Scientist: The surface this nanobody covers is a helical face and the neighbouring N-terminal strand of a CdiI immunity protein domain-containing protein from Alphaproteobacteria.

The target sequence is: MKLYRDEHNDPRAEAEGDLAILAAYLESDVQEDKEAAIELLQFLERKHGERIGNAYSITFDDKYVSIEPLHDAEGVQKIGRNIFFQAVEAWIVFISD

The starting nanobody is: QVQLVESGGGLVQAGGSLRLSCAASGITFSNFAMGWYRQAPGKERELVAGIAREVPIEYYADSVKGRFTISRDNAKNTVYLQMNSLKPEDTAVYYCAARRIRVGNLEYWGQGTQVTVSS

Predicted complex (target, then binder):
Amino acid sequence: MKLYRDEHNDPRAEAEGDLAILAAYLESDVQEDKEAAIELLQFLERKHGERIGNAYSITFDDKYVSIEPLHDAEGVQKIGRNIFFQAVEAWIVFISD
Amino acid sequence: QVQLVESGGGLVQAGGSLRLSCAASGITFSNFAMGWYRQAPGKERELVAGIAREVPIEYYADSVKGRFTISRDNAKNTVYLQMNSLKPEDTAVYYCAARRIRVGNLEYWGQGTQVTVSS
């Protein structure tokens, strides 16, 4: 996964494979919202919570983070908790600079 | 006692390459996201590159994208910055930083290493 700012200075993420859904989520449903990003880490730590964003619904349990598109027929994608933590941590550092 | 020690700086001609290293001690290195920052005289410190702990997540300033590569070796407690196609505008003091967001926003900085790119 590579994080960068586009020509409008908006934060973006580029990824392949298992990280692609995380890149899409961060770019669409988190963006510059540092407090939302911190809240996601709190849900992760509590192993419970839900957030409905611009393009996705995200939920947290004791094993996975589940990301589901709001408007597509695509199914739920499950992400390991450690992978999700590191992605959001990197995003917070990136958007804070 | 936490220490981040940068090395590999120096004088290089434009178009040349340098590899910076930052050796960490006094922390559990694998728990920290690592970054390189730089500051030119009269300018604010700016992000150059960053890398996550274990997951392959990295980011770059637009000015260095495609020329610089960050990497880390958790076994050696070291983060690297490969700098290729160096330009006079890359002249700055380069700082290593270690950050951990979820535990009291821990942040540690190195003393810096000078990079000078001549035309």

Numbering runs sequentially along each chain, with no antibody scheme. How do the two fit together?

Colleague: All the structures and binding effects here are computed, and none comes from a laboratory measurement. The binder's CDR2 pairs backbone to backbone with target M1 and L3 and leans against the helix carrying Q86. CDR3 lies over target E89, I92 and V93 and reaches E45, while the framework meets D97. Each variant is compared with the reference, the best design so far.

Scientist: Consider A33→Q in the binder's CDR1, where alanine has no steady contact with the target. Does it raise, lower or preserve binding?

Colleague: It raises predicted binding greatly, and this variant becomes the reference. The glutamine rests against target E89 and A90 and hydrogen-bonds to their backbone. It probably spans a gap that alanine is too short to cross, with an amide suited to the polar atoms there.

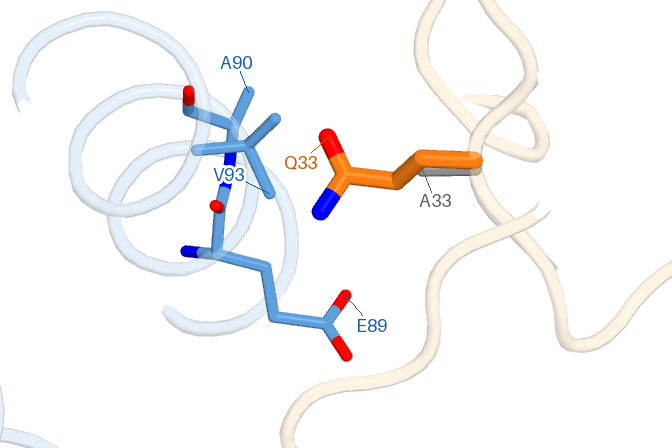
A33→Q near target E89, A90 and V93, with the old side chain gray, the new one orange and target residues blue. Only one of the repeated predictions is pictured each time, with dashes for its possible hydrogen bonds; only those that persist from model to model count as bonds in the text.

Scientist: Binder I57, in CDR2, nestles among target M1, L3, A87 and A90. Does I57→M strengthen the hold?

Colleague: No, predicted binding gets much weaker. Methionine touches the same residues, so the contacts alone don't explain the loss. Perhaps the stiff, branched isoleucine fits this hydrophobic hollow more snugly than a flexible chain can.

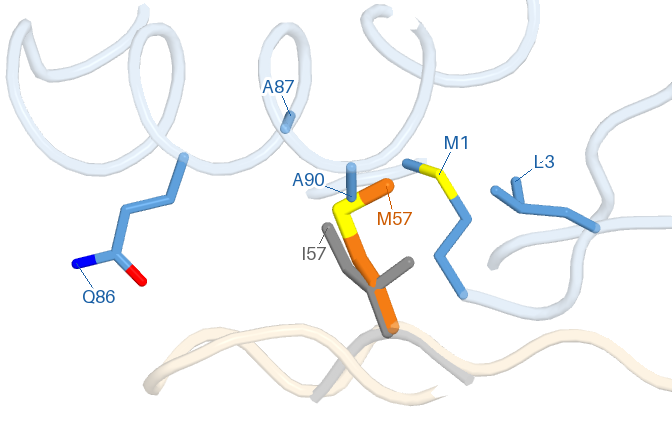
I57→M with target M1, L3, Q86, A87 and A90.

Scientist: Binder E58 pairs with the backbone of target M1 and L3 and forms a salt bridge with K2. R99, in CDR3, touches target V93 and bridges to D97. True or false: E58→L with R99→H makes a weaker binder.

Colleague: True, it is predicted to be weaker. The backbone pairing and V93 contact survive, but both salt bridges go, as does the one from binder R102 to target E45. Lost charge pairing may contribute, though neither replacement can be blamed individually.

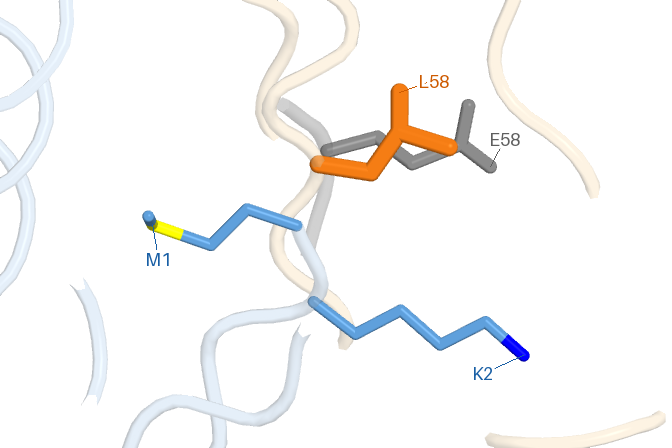
E58→L with target M1 and K2.

Scientist: Take E58→I, at that same position beside target K2, together with I101→M in CDR3, where isoleucine lies against target E89, I92 and V93. Does the pair favour binding or disfavour it?

Colleague: It strongly disfavours it in the prediction. M101 keeps those neighbours and adds a backbone hydrogen bond to E89. I58 still pairs with the strand but loses K2, and the R102 bridge to E45 disappears again. A hydrophobic side chain is plausibly a poor partner for lysine, but the methionine could share responsibility.

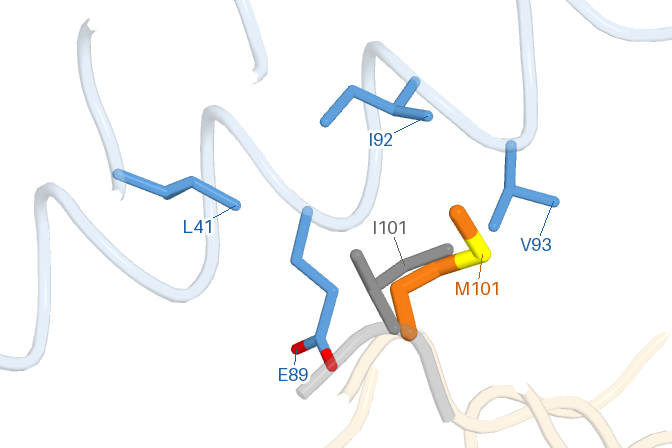
I101→M with target L41, E89, I92 and V93.

Scientist: Consider P56→D in CDR2. The proline's backbone hydrogen-bonds to that of target M1. Does binding rise, fall or hold?

Colleague: It is predicted to fall. Aspartate keeps that bond, so the contacts offer no clear cause. Proline may help by holding the loop in shape, and a charge may be unwelcome near target L19.

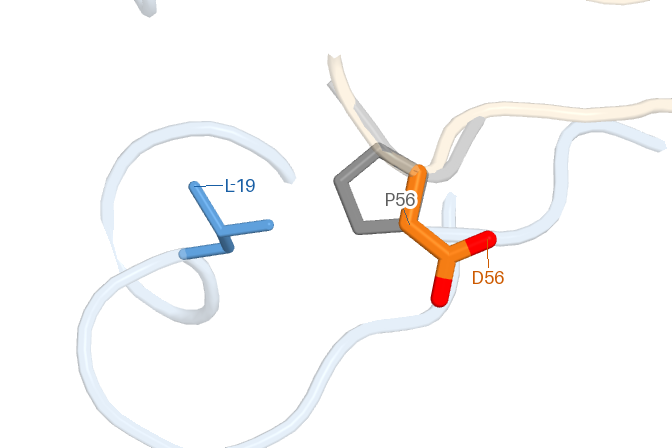
P56→D with target L19.

Scientist: Binder I57 occupies the hollow by target M1 and L3, and Y59, also in CDR2, lies against L3 and F94. Does I57→R with Y59→T tighten the grip?

Colleague: No, the modelled binding is far weaker, and the variant has no reliable placement on the target, so its contacts can't be read. Putting a charge in a nonpolar hollow and shrinking its neighbour could both be costly.

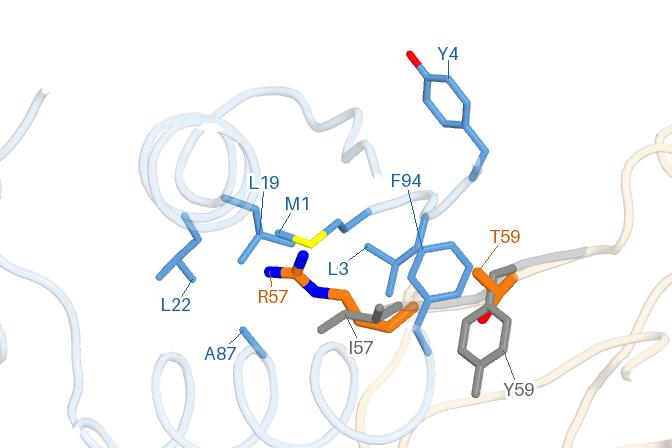
I57→R and Y59→T laid onto the earlier design's pose, with target M1, L3, Y4, L19, L22, A87 and F94.

Scientist: True or false: Y59→M alone, replacing the ring that touches target L3 and F94, weakens binding.

Colleague: False; predicted binding barely shifts, and the reference keeps tyrosine. Methionine touches L3 and F94 and also reaches A90. This suggests that the patch needs hydrophobic cover without requiring an aromatic ring.

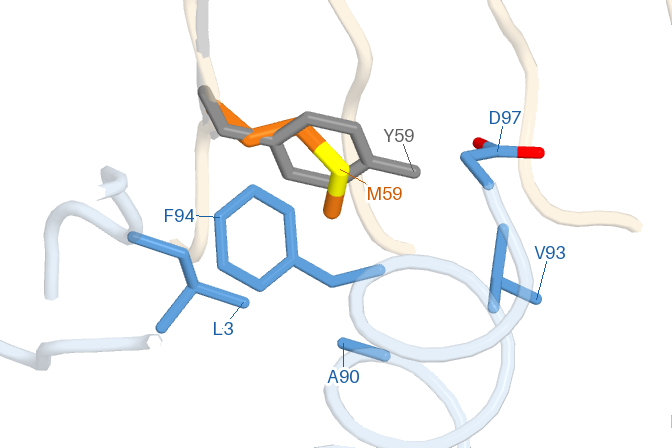
Y59→M with target L3, A90, V93, F94 and D97.

Scientist: Binder V55, in CDR2, touches target L19, I83 and Q86, with a backbone hydrogen bond to Q86. Does V55→Q, combined with E58→D at the salt bridge to K2, favour binding or disfavour it?

Colleague: The prediction disfavours it. D58 keeps both the bridge and the strand pairing. Q55 keeps I83 and Q86 but loses L19, and binder I57 loses touch with target A90. Poorer hydrophobic packing is a reasonable guess, although the shorter acid could also matter.

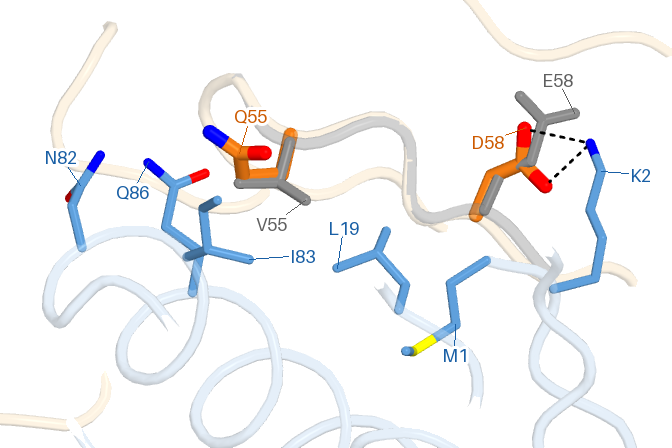
V55→Q and E58→D with target M1, K2, L19, N82, I83 and Q86.

Scientist: Consider A52→W in CDR2, where alanine only grazes target A90. Is binding raised, lowered or preserved?

Colleague: It is lowered sharply in the prediction. Tryptophan spreads over target E89, A90 and V93, and binder E54 gains a hydrogen bond to target N82. However, binder Q33 loses its packing against E89 and A90 and its bond to the E89 backbone. The large ring seems to crowd out a more useful neighbour.

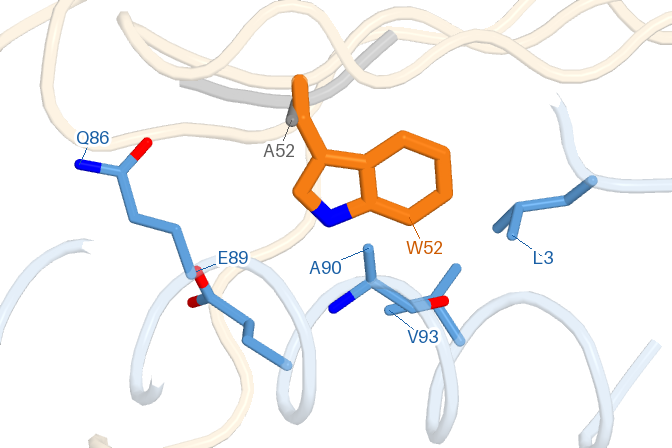
A52→W with target L3, Q86, E89, A90 and V93.

Scientist: Does I57→E strengthen binding, with glutamate replacing the isoleucine among target M1, L3, A87 and A90?

Colleague: No, predicted binding drops steeply, and no dependable bound arrangement emerges. Burying an acid among nonpolar groups is probably expensive. Since methionine also fares badly, the site seems to select for shape as well as hydrophobicity.

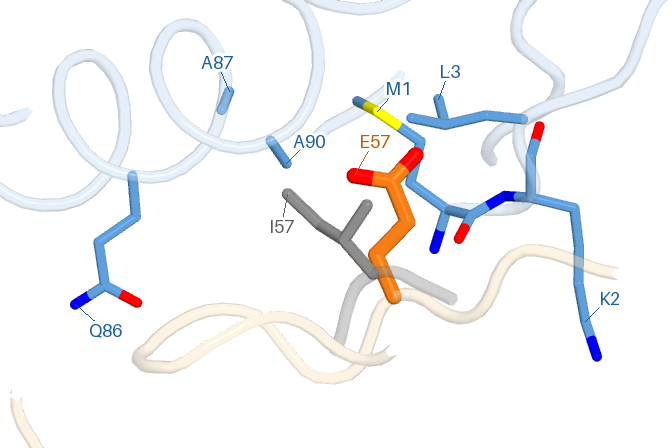
I57→E laid onto the earlier design's pose, with target M1, K2, L3, Q86, A87 and A90.

Scientist: Binder R53, in CDR2, lies along target F85 and Q86 and forms a salt bridge with E89. True or false: R53→P makes a weaker binder.

Colleague: False, it is predicted to be stronger, and it becomes the reference, carrying Q33 and P53. Proline touches only Q86. Binder Q33 trades its bond to the E89 backbone for bonds to that side chain and the Q86 backbone. In the framework, Y37 lets go of target D97 while L47 gains a backbone hydrogen bond to it. Proline may steady the loop or give Q33 room, apparently outweighing the lost bridge.

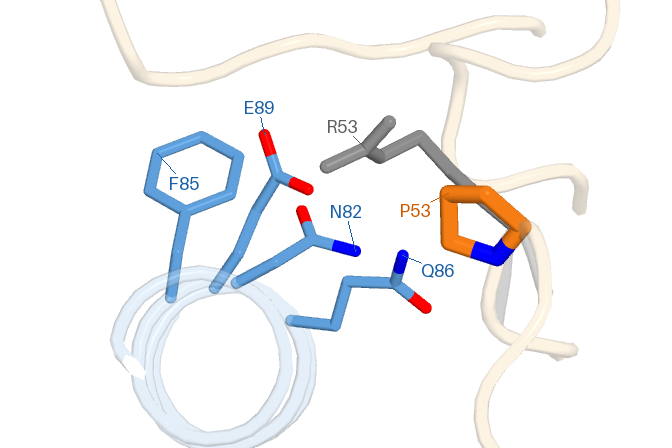
R53→P with target N82, F85, Q86 and E89.

Scientist: Binder V103, in CDR3, just brushes target E45. Does V103→R favour binding or disfavour it?

Colleague: Neither, the prediction suggests, so valine stays. Arginine does form a salt bridge with E45, but such a pair may gain little over the interactions both charges already have with water.

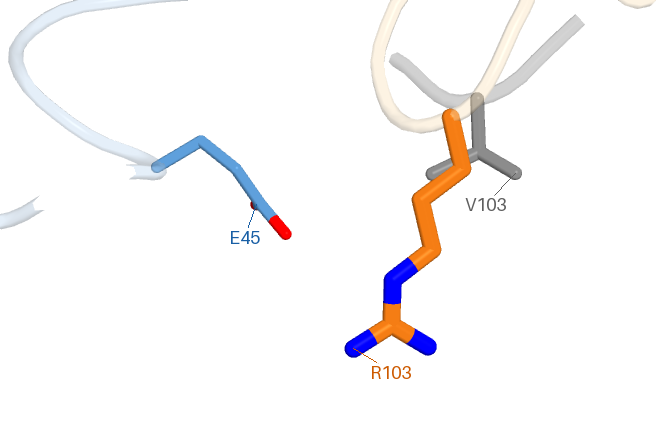
V103→R with target E45.

Scientist: Consider R99→L with I101→L. In the current reference, R99 touches target V93 but no longer bridges to D97. I101 touches L41, E89 and I92, with a backbone hydrogen bond to E89. Does the pair raise, lower or preserve binding?

Colleague: It raises predicted binding, and both leucines join the reference. L99 rests on V93, while L101 keeps its E89 and I92 contacts but leaves L41. Binder Q33 gains V93 and returns to bonding with the E89 backbone, giving up the bonds it gained alongside P53. Leucine may suit the nonpolar V93 better than an arginine lacking its partner, but neither replacement is isolated here.

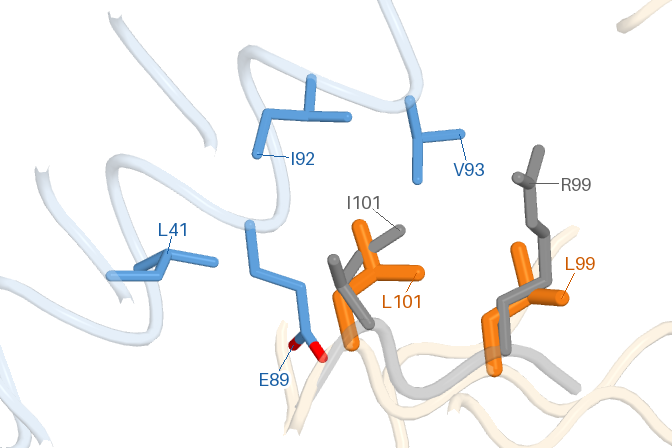
R99→L and I101→L with target L41, E89, I92 and V93.

Scientist: Binder E54, in CDR2, makes a backbone hydrogen bond to target Q86. Does E54→D strengthen the hold?

Colleague: No, predicted binding stays roughly where it was, and glutamate is retained. Aspartate keeps the backbone bond and adds a side-chain bond to Q86, which binder I57 now touches too. The backbone bond, available to either acid, may be what matters.

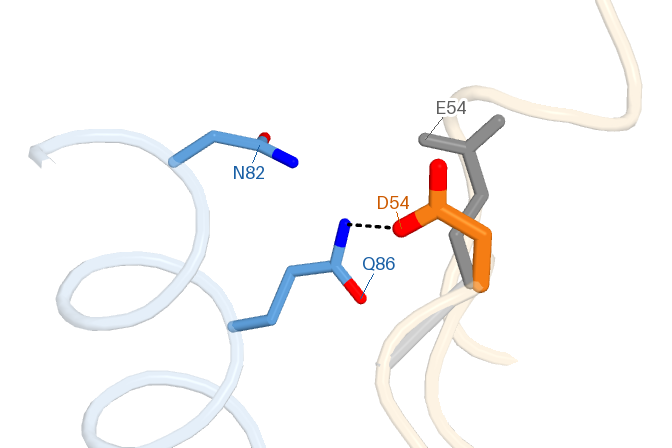
E54→D with target N82 and Q86.

Scientist: Binder Y59 now covers target L3, A90, V93 and F94. True or false: Y59→L weakens binding.

Colleague: False; computed binding hardly moves, so the reference is unchanged. Leucine keeps all but V93. Binder L47 picks up target F94, and Q33 shifts its backbone partner from E89 to A90. As with methionine, another sizeable hydrophobic side chain appears to serve.

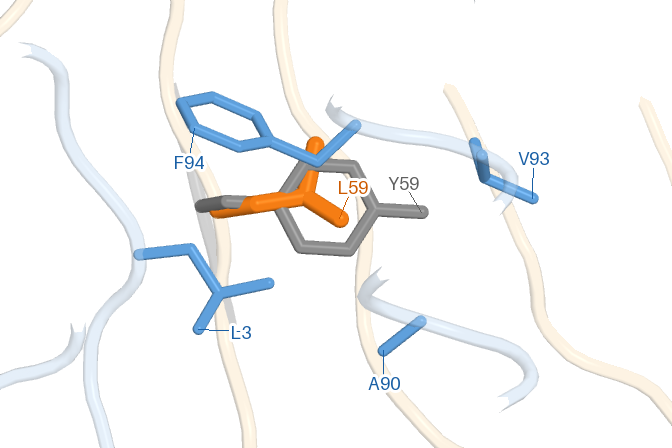
Y59→L with target L3, A90, V93 and F94.

Scientist: Binder A52 now makes only glancing contact with target Q86. Does A52→L favour binding or disfavour it?

Colleague: It heavily disfavours it in the prediction, leaving no trustworthy pose to inspect. Taken with tryptophan, this suggests that there is little spare room here, even though alanine hardly touches the target.

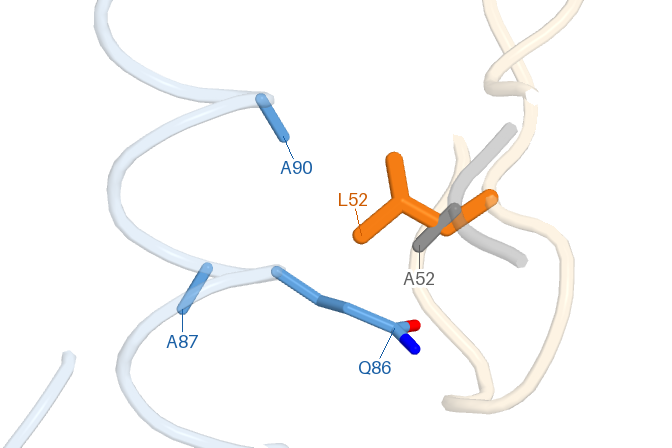
A52→L with target Q86, A87 and A90.

Scientist: Which design comes out best overall?

Colleague: The one carrying A33→Q, R53→P, R99→L and I101→L. It is predicted to bind far better than the starting nanobody, and its interface is modelled with confidence.

Its sequence is: QVQLVESGGGLVQAGGSLRLSCAASGITFSNFQMGWYRQAPGKERELVAGIAPEVPIEYYADSVKGRFTISRDNAKNTVYLQMNSLKPEDTAVYYCAALRLRVGNLEYWGQGTQVTVSS

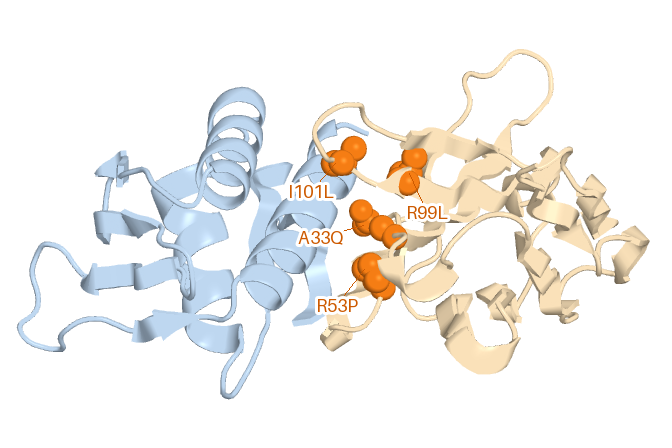
The whole final complex, with the target pale blue, the binder pale orange and side chains that differ from the start as orange spheres.

Scientist: So what does this target want from a binder?

Colleague: The predictions favour a CDR2 that pairs with the backbone of target M1 and L3 through binder positions 56 and 58, and bonds to Q86 through the backbone of 54 and 55. They prefer isoleucine at 57 in the hydrophobic hollow and proline at 53 and 56. Position 59 accepts tyrosine, methionine or leucine over target L3 and F94. Valine at 55 and glutamate at 58 are the safer choices, though their alternatives appear only in combinations.

Against the target helix, they favour glutamine at binder 33 reaching the backbone around E89, a small residue at 52, and leucines together at 99 and 101 over V93 and I92. They argue against bulk at 52, charge or a flexible chain at 57, and aspartate at 56. An extra salt bridge to target E45 or hydrogen bond to Q86 brings no clear predicted gain, so close fit appears to count for more than added polar contacts at the edges.